# Editing a nanobody against an SH3 domain-containing protein

The target was an SH3 domain-containing protein from Chloroflexota, possibly a single domain of it: MHYRVVADHVRSHDNTICFERGESIRVEQPDARYPGWWWCTDRRGRSGRVHESYFEEEDYRFVAREDYDARELTVCAGEVVEALDVRGDWALCRNSARETGWVPLAKLAPVASC

The starting nanobody, numbered sequentially like the target, was: QVQLQESGGGLVQPGGSLRLSCTASESSSNLSAMGWYRQISGKERELVARIFTSDGGTDYSDSVKGRFTITRDNTKNTVYLQMNSLKRGDTAVYYCNAELWTLAGDIDIWGQGTQVTVSS

Structure prediction before any mutation:
Amino acid sequence: MHYRVVADHVRSHDNTICFERGESIRVEQPDARYPGWWWCTDRRGRSGRVHESYFEEEDYRFVAREDYDARELTVCAGEVVEALDVRGDWALCRNSARETGWVPLAKLAPVASC
Amino acid sequence: QVQLQESGGGLVQPGGSLRLSCTASESSSNLSAMGWYRQISGKERELVARIFTSDGGTDYSDSVKGRFTITRDNTKNTVYLQMNSLKRGDTAVYYCNAELWTLAGDIDIWGQGTQVTVSS
């Protein structure tokens, strides 16, 4: 699905939690205010929020169901991006240079199809 | 970028009232809280009042409870701090704060600061 960026977004963090499908992750606790999001730590000690759809419990440990990187995408108002996934209030987007990252949904508007 | 526009400071006598306002430049789905911190000269910035966007819950520092009230107008992305029964000890620079929820952690956005002076 395509969105037009309606407000600039600048990546807020450089060293974000990141893992590949099948990796063990440490699931710390649920986010107190945002259901479905959990505080997690990857094998390199990086912490961040992970939506529960990205992991599952297996034999008393948690493993990644999919690749995940909490990296944000810097975008400018007026840009058109492709949403690859939407979780909560965030969209995983791809720009015209094929760079990917998360953008707050509030900064995106659907492109009119007509 | 979320930007904050503050107004409402000034000089007031002890016992007086002021109302601060702060407007976020955009409604953001990741805006988790807005509020006010203050920096009394020679001290670290401290929380005054905060309102959460998810449930409207509020936090107040003990020093302002019963005197200050924070409210939010969701339709305007604006928070207000009503400051009643002002004391000389309330003299400070008051900073609007917005907390943004991000996947890597929370971040704070700060206003430019508004001087409040309580003096006779």

All structures and outcomes here were computed, and none was measured.

Mutant 1. T102G and I107T changed the binder's CDR3 loop. Thr102 had rested against target His13 and Trp90, its backbone hydrogen-bonded to target Arg49, while Ile107 lay on target Ser12. With these edits, binding was expected to increase, and the mutant became the working design. Gly102 kept the backbone bond, Thr107 made little contact, and the binder's Leu103 gained a backbone hydrogen bond to target Glu72. Glycine may have let the loop settle closer, though neither edit was tested alone.

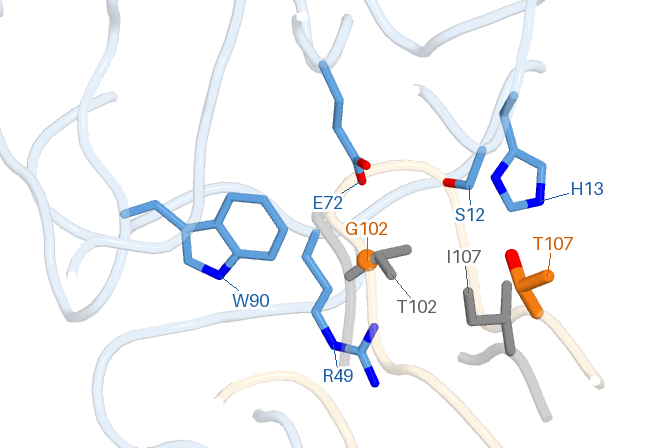
T102G and I107T near target Ser12, His13, Arg49 and Glu72, with old side chains gray, new ones orange and target residues blue. Each close-up shows one of several predicted models, with close polar atoms joined by dashes; the text goes by what most predictions agree on, which may be fewer bonds.

Mutant 2. E26D and N30D in CDR1 accompanied W101R and L103F in CDR3. Glu26 had grazed target Asp8, and Asn30 had touched target Pro104. Trp101 had lain against target Tyr34, Trp37, Arg49 and Trp90, and Leu103 among target Trp37, Ala70, Trp90 and Trp102. The predicted interaction was greatly weakened, and no reliable binding pose emerged. Arginine may have been repelled by target Arg49, and phenylalanine may have overfilled the leucine's pocket.

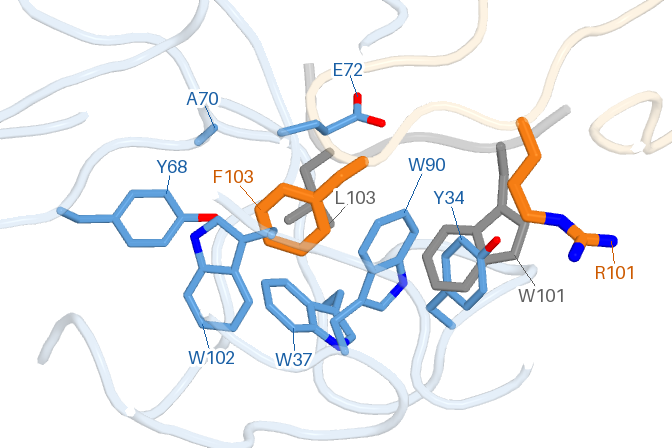
L103F and W101R among target Tyr34, Trp37, Trp90 and Trp102.

Mutant 3. S32F and A104L enlarged CDR1's Ser32, which had touched target Tyr34, and CDR3's Ala104, which had touched target His13 and Thr16. In terms of predicted binding, this was a large step backward. The nanobody could not be placed with confidence, perhaps because one or both sites lacked room for a bulky side chain.

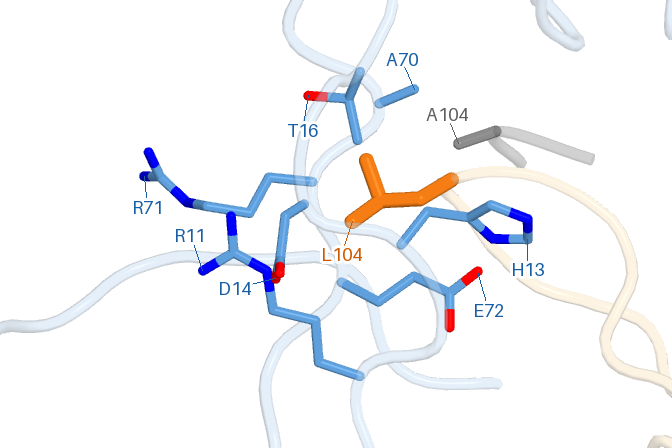
A104L laid onto the working design's pose, near target His13, Thr16 and Glu72.

Mutant 4. F52R in CDR2 joined G102D, L103F and D106G. Phe52 had leaned on target Arg33, Leu103 had filled the tryptophan-lined pocket, and Gly102 and Asp106 had held target Arg49 by a backbone hydrogen bond and a salt bridge, respectively. Under these edits, modelled affinity fell sharply. No dependable complex was available to explain why, though crowding at binder positions 102 and 103 was plausible.

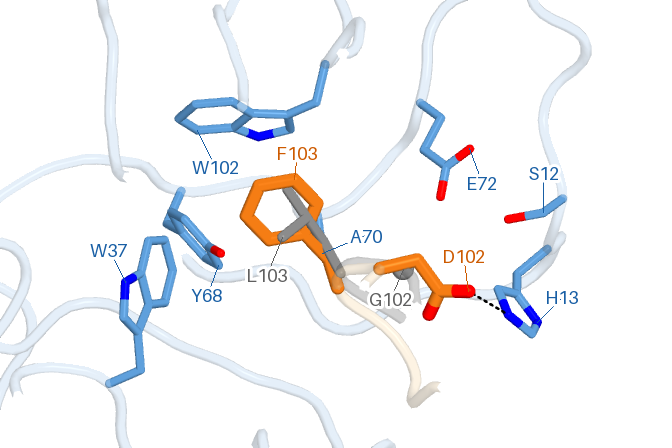
L103F and G102D near target His13, Trp37, Glu72 and Trp102.

Mutant 5. N30D, S32D, L103V and T107H spanned CDR1 and CDR3. Asn30 and Ser32 had touched target Pro104 and Tyr34, Leu103 had occupied its pocket, and Thr107 had brushed target Ser12 and His13. Relative to the working design, the edits severely weakened the predicted association, leaving the pose uncertain. Valine may have been too short for the pocket, but its effect was not isolated.

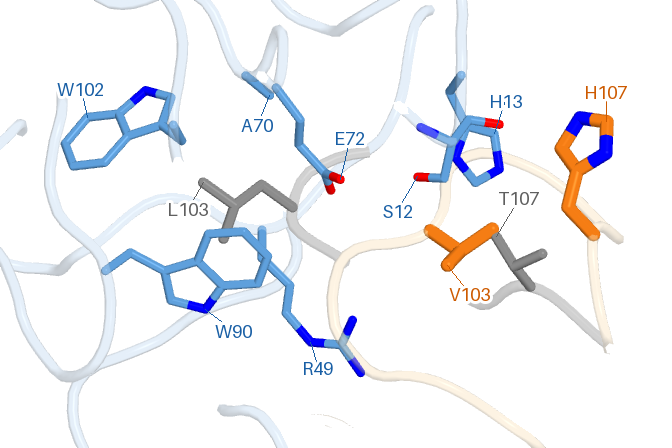
L103V and T107H laid onto the working design's pose, near target Ser12, His13, Trp90 and Trp102.

Mutant 6. S28N changed a CDR1 serine that had only skimmed target Lys107. With this edit, binding was expected to increase, and it was carried into the working design. Asn28 touched the same lysine just as lightly, so the contacts did not explain the gain.

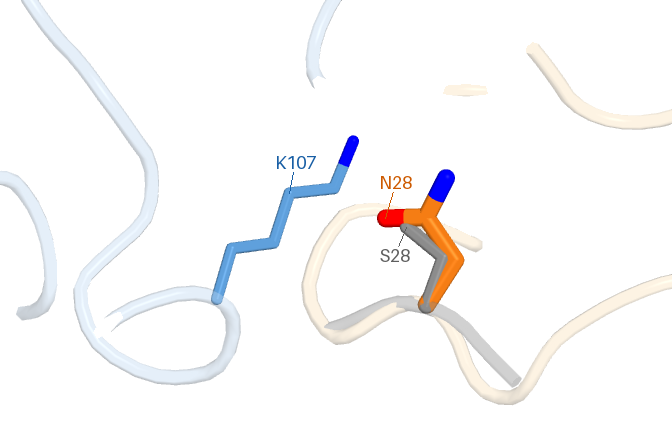
S28N beside target Lys107.

Mutant 7. N28Y, S54L, D55S and D106Y involved all three loops. Asn28 and Ser54 had grazed target Lys107 and Arg33, while Asp55 and Asp106 had formed salt bridges with target Arg33 and Arg49. The modelled interaction was much weakened. Leu54 met target Ala106 and Lys107, but Tyr28 and Ser55 found no lasting partner, and Tyr106 only brushed target His13. Losing both links to the target's arginines probably contributed.

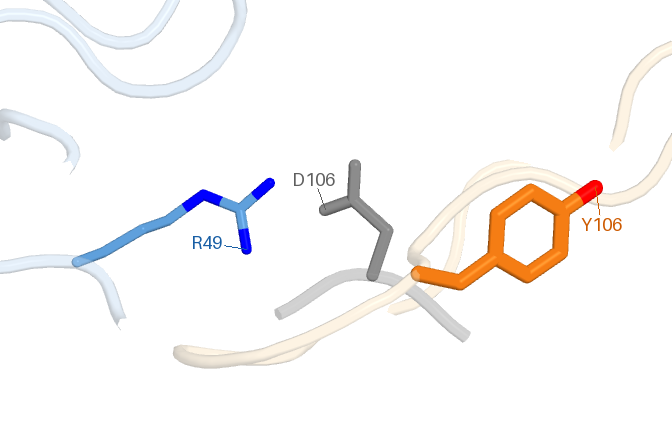
D106Y beside target Arg49.

Mutant 8. A104G removed the CDR3 methyl group that had rested on target His13 and Thr16. For predicted binding, this was a step backward. Gly104 made only glancing contacts, and the pose shifted. CDR1 gained hydrogen bonds to target His9, Val10 and Lys107, but the binder lost packing against target Pro104, Tyr34 and Arg33. In this sequence context, the methyl seemed to help seat the nanobody.

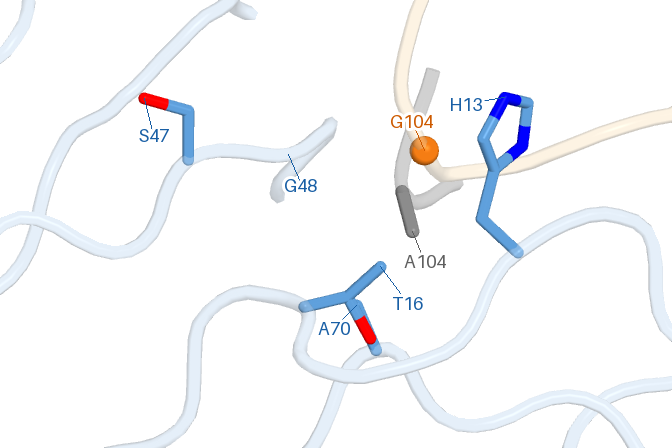
A104G near target His13, Thr16 and Gly48.

Mutant 9. L31G trimmed a CDR1 leucine that had scarcely reached target Tyr34, and W101F shrank the ring lying against target Tyr34, Trp37, Arg49 and Trp90. Computed affinity moved downward. Gly31 remained marginal, and Phe101 kept every partner except target Trp37, suggesting that a single ring could not span this surface.

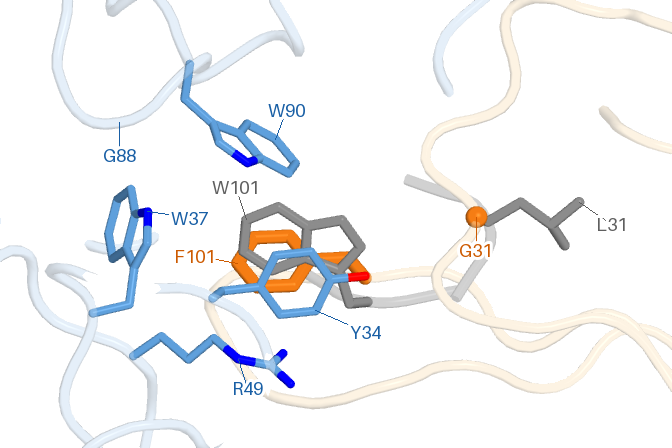
W101F and L31G near target Tyr34, Trp37, Arg49 and Trp90.

Mutant 10. S29F changed a CDR1 serine resting on target Ala106, and L103P replaced the pocket leucine, whose backbone had bonded to target Arg49 and Glu72. The pair greatly weakened the predicted association. Phe29 added contact with target Asp89, and CDR3 made new contacts elsewhere, but Pro103 lost target Ala70 and the bond to Glu72. Proline lacks a backbone NH, which likely explained that missing bond.

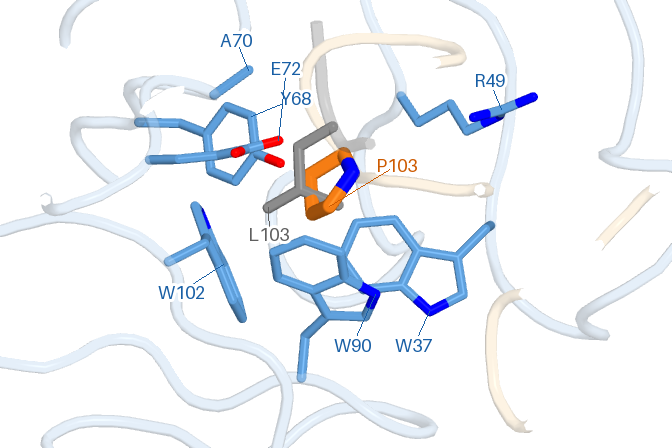
L103P among target Trp37, Ala70, Glu72, Trp90 and Trp102.

Mutant 11. S29A altered the same serine on target Ala106, while G105P replaced a CDR3 glycine lightly touching target His13, Trp39 and Arg49. The computed interaction was weakened substantially. Ala29 made a backbone hydrogen bond to target Lys107, and Pro105 met target Trp39 and Ser47. However, the pose moved, taking the binder's Trp101 off target Trp37 and Arg49. Proline's rigid ring may have reshaped the loop.

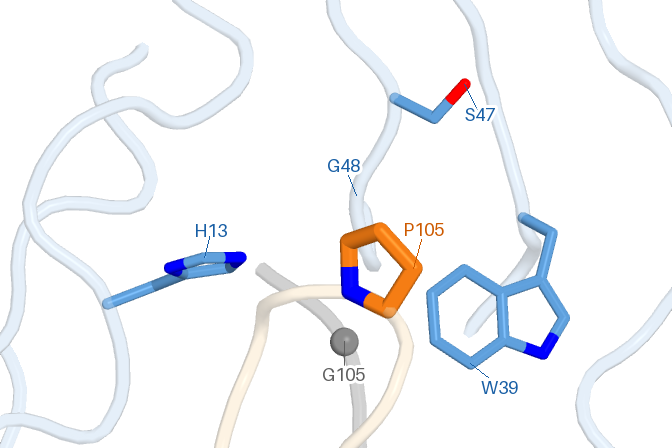
G105P near target His13, Trp39 and Ser47.

Mutant 12. W101F, G102S, G105A and D106T all fell in CDR3. Trp101 had covered the target's aromatic patch, Gly102 and Asp106 had held target Arg49, and Gly105 had grazed it. In modelled binding, this was a major setback. In a shifted pose, Phe101 lay on target Trp90, Pro104 and Lys107, and Ser102 added a hydrogen bond to target Ser12. Ala105 and Thr106 made only faint contacts. The new bond apparently could not offset the lost packing and salt bridge.

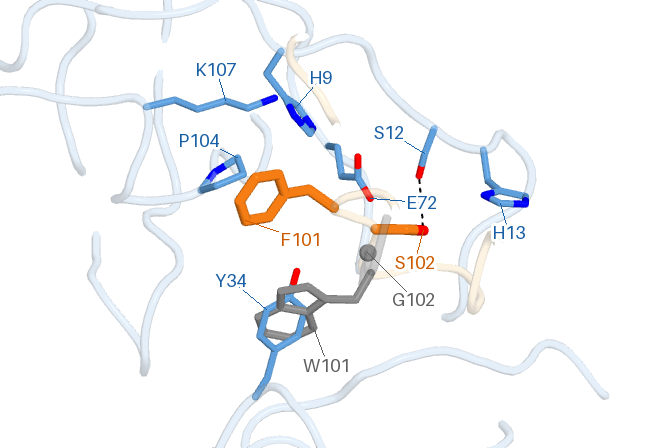
W101F and G102S near target Ser12, Tyr34, Pro104 and Lys107.

Mutant 13. S29G, L31K, F52M and L103A replaced residues that had, respectively, touched target Ala106, brushed target Tyr34, leaned on target Arg33 and filled the pocket. Predicted affinity dropped steeply, and no trustworthy pose was found. Alanine probably left much of the hydrophobic pocket empty, although the other edits could have contributed.

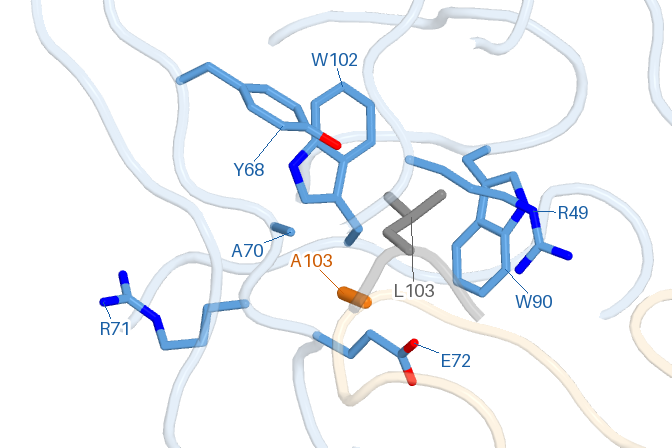
L103A laid onto the working design's pose, near target Ala70, Trp90 and Trp102.

Mutant 14. L31I and S32D in CDR1 came with A104G and D106N in CDR3. Leu31 had grazed target Tyr34 and Ser32 had rested on it, Ala104 had touched target His13 and Thr16, and Asp106 had paired with target Arg49. The edits strengthened the predicted association, and all four entered the working design. Asp32 formed a salt bridge with target Arg33, Asn106 held target Arg49 by a hydrogen bond, and Ile31 and Gly104 made only light contact. The binder's Trp101 and Thr107 gained hydrogen bonds to target Asp31 and Ser12. These polar links may have compensated for A104G, which had been unfavorable alone, but no single edit could be credited.

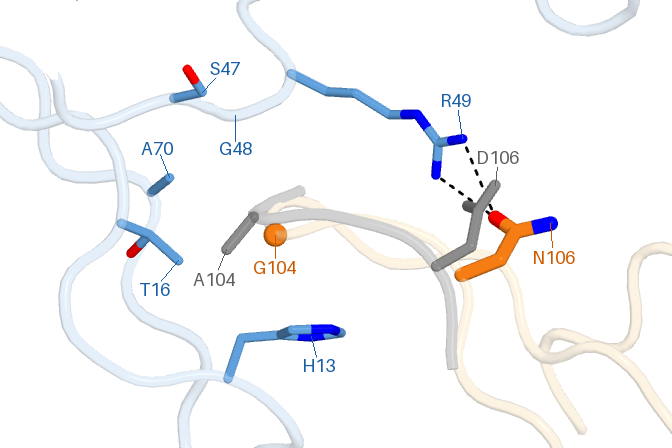
A104G and D106N near target His13, Thr16 and Arg49.

Mutant 15. F52W enlarged the ring on target Arg33, while W101A removed the indole contacting target Asp31, Tyr34, Trp37, Arg49 and Trp90. With both edits, binding was expected to decrease greatly. Trp52 stayed on target Arg33, but Ala101 hardly reached even target Trp90, making the missing indole the likelier cause.

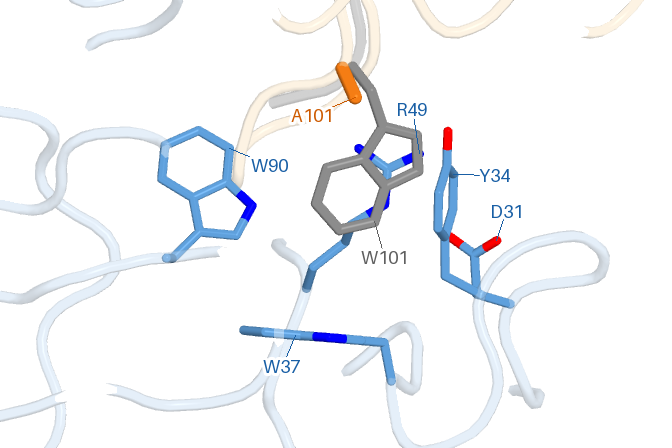
W101A near target Asp31, Tyr34, Trp37, Arg49 and Trp90.

Mutant 16. G102V and G105I gave branched side chains to two CDR3 glycines. Gly102 had bonded through its backbone to target Arg49, and Gly105 had skimmed target His13, Trp39 and Arg49. The predicted interaction was severely weakened, with no convincing pose. The loop may have needed the clearance or backbone freedom that glycine allows.

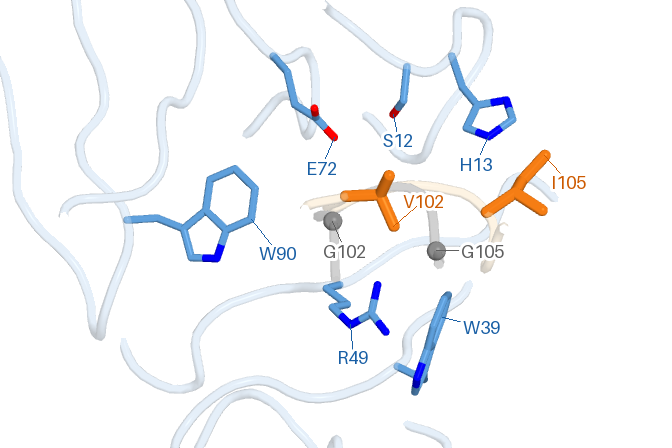
G102V and G105I near target His13, Trp39, Arg49 and Trp90.

Mutant 17. F52I replaced the CDR2 ring on target Arg33, and G104T a glycine that had brushed target His13, Thr16, Trp39 and Glu72. In predicted binding, the pair was a step backward. Ile52 kept that arginine contact, and Thr104 settled against target His13 and Thr16. However, the binder's Arg50 now lay near target Arg33, and repulsion between them may have outweighed the added packing.

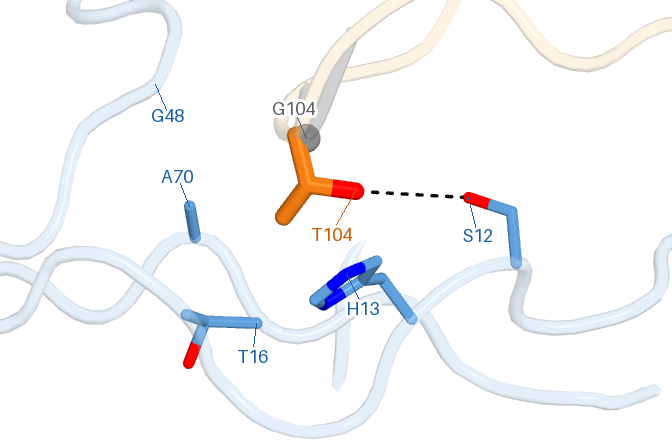
G104T near target Ser12, His13 and Thr16.

Mutant 18. I31R, D32N, L103G and G105F changed CDR1 and CDR3. Asp32 had paired with target Arg33, Leu103 had filled the pocket, and Ile31 and Gly105 had made only light contacts. Modelled affinity moved far downward, and the nanobody had no reliable placement. Removing both the pocket side chain and the negative charge was a plausible cause.

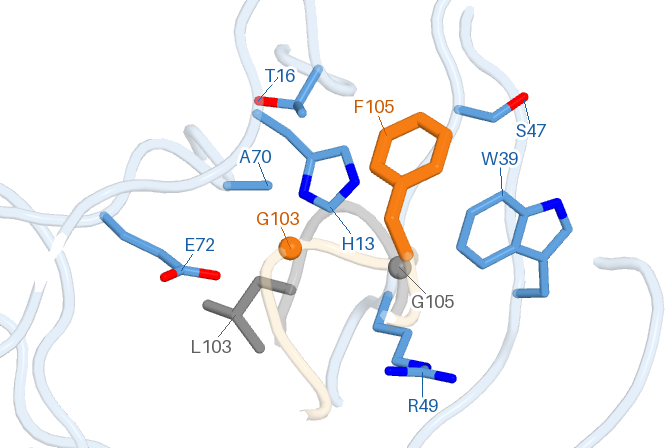
L103G and G105F laid onto the working design's pose, near target Trp39, Arg49, Ala70 and Glu72.

Mutant 19. W101M alone replaced the tryptophan that had covered the aromatic patch and hydrogen-bonded to target Asp31. Relative to the working design, it weakened the computed association. Met101 still touched target Tyr34, Arg49 and Trp90 but lost target Asp31 and Trp37, and the binder's Thr107 let go of target Ser12. A flexible hydrophobic chain apparently could not replace the indole's breadth and NH donor.

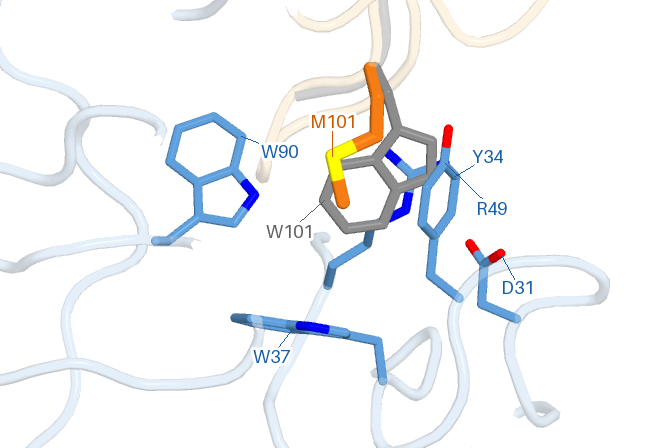
W101M near target Asp31, Tyr34, Trp37, Arg49 and Trp90.

The best design was mutant 14, carrying S28N, L31I, S32D, T102G, A104G, D106N and I107T. It was predicted to bind far better than the starting nanobody, with moderate confidence in the modelled interface.

Its sequence was: QVQLQESGGGLVQPGGSLRLSCTASESNSNIDAMGWYRQISGKERELVARIFTSDGGTDYSDSVKGRFTITRDNTKNTVYLQMNSLKRGDTAVYYCNAELWGLGGNTDIWGQGTQVTVSS

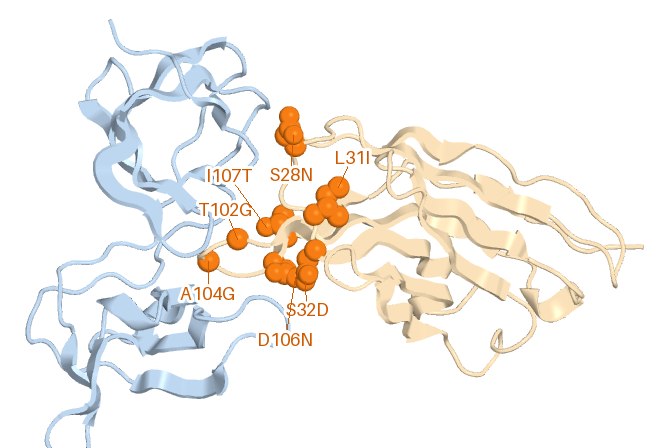
The final complex, with the target pale blue, the binder pale orange and side chains that differ from the start as orange spheres.

The predictions favored an interface carried by two CDR3 residues. Binder position 101 suited tryptophan, which spanned target Tyr34, Trp37, Arg49 and Trp90 and hydrogen-bonded to target Asp31. Position 103 suited leucine, with its side chain among the target's tryptophans and its backbone bonded to target Arg49 and Glu72. Every mutant that replaced this leucine fared far worse, although each also carried other edits.

Around these anchors, the predictions favored glycine at binder positions 102 and 105, alanine or glycine at 104 depending on context, and aspartate or asparagine at 106 to engage target Arg49. In the best design, Asp32 and Phe52 met target Arg33, and Thr107 bonded to target Ser12. The predictions argued against a smaller residue at binder position 101 and, less directly, against proline or added bulk at positions 102 to 105 and positive charge near the target's Arg33 and Arg49.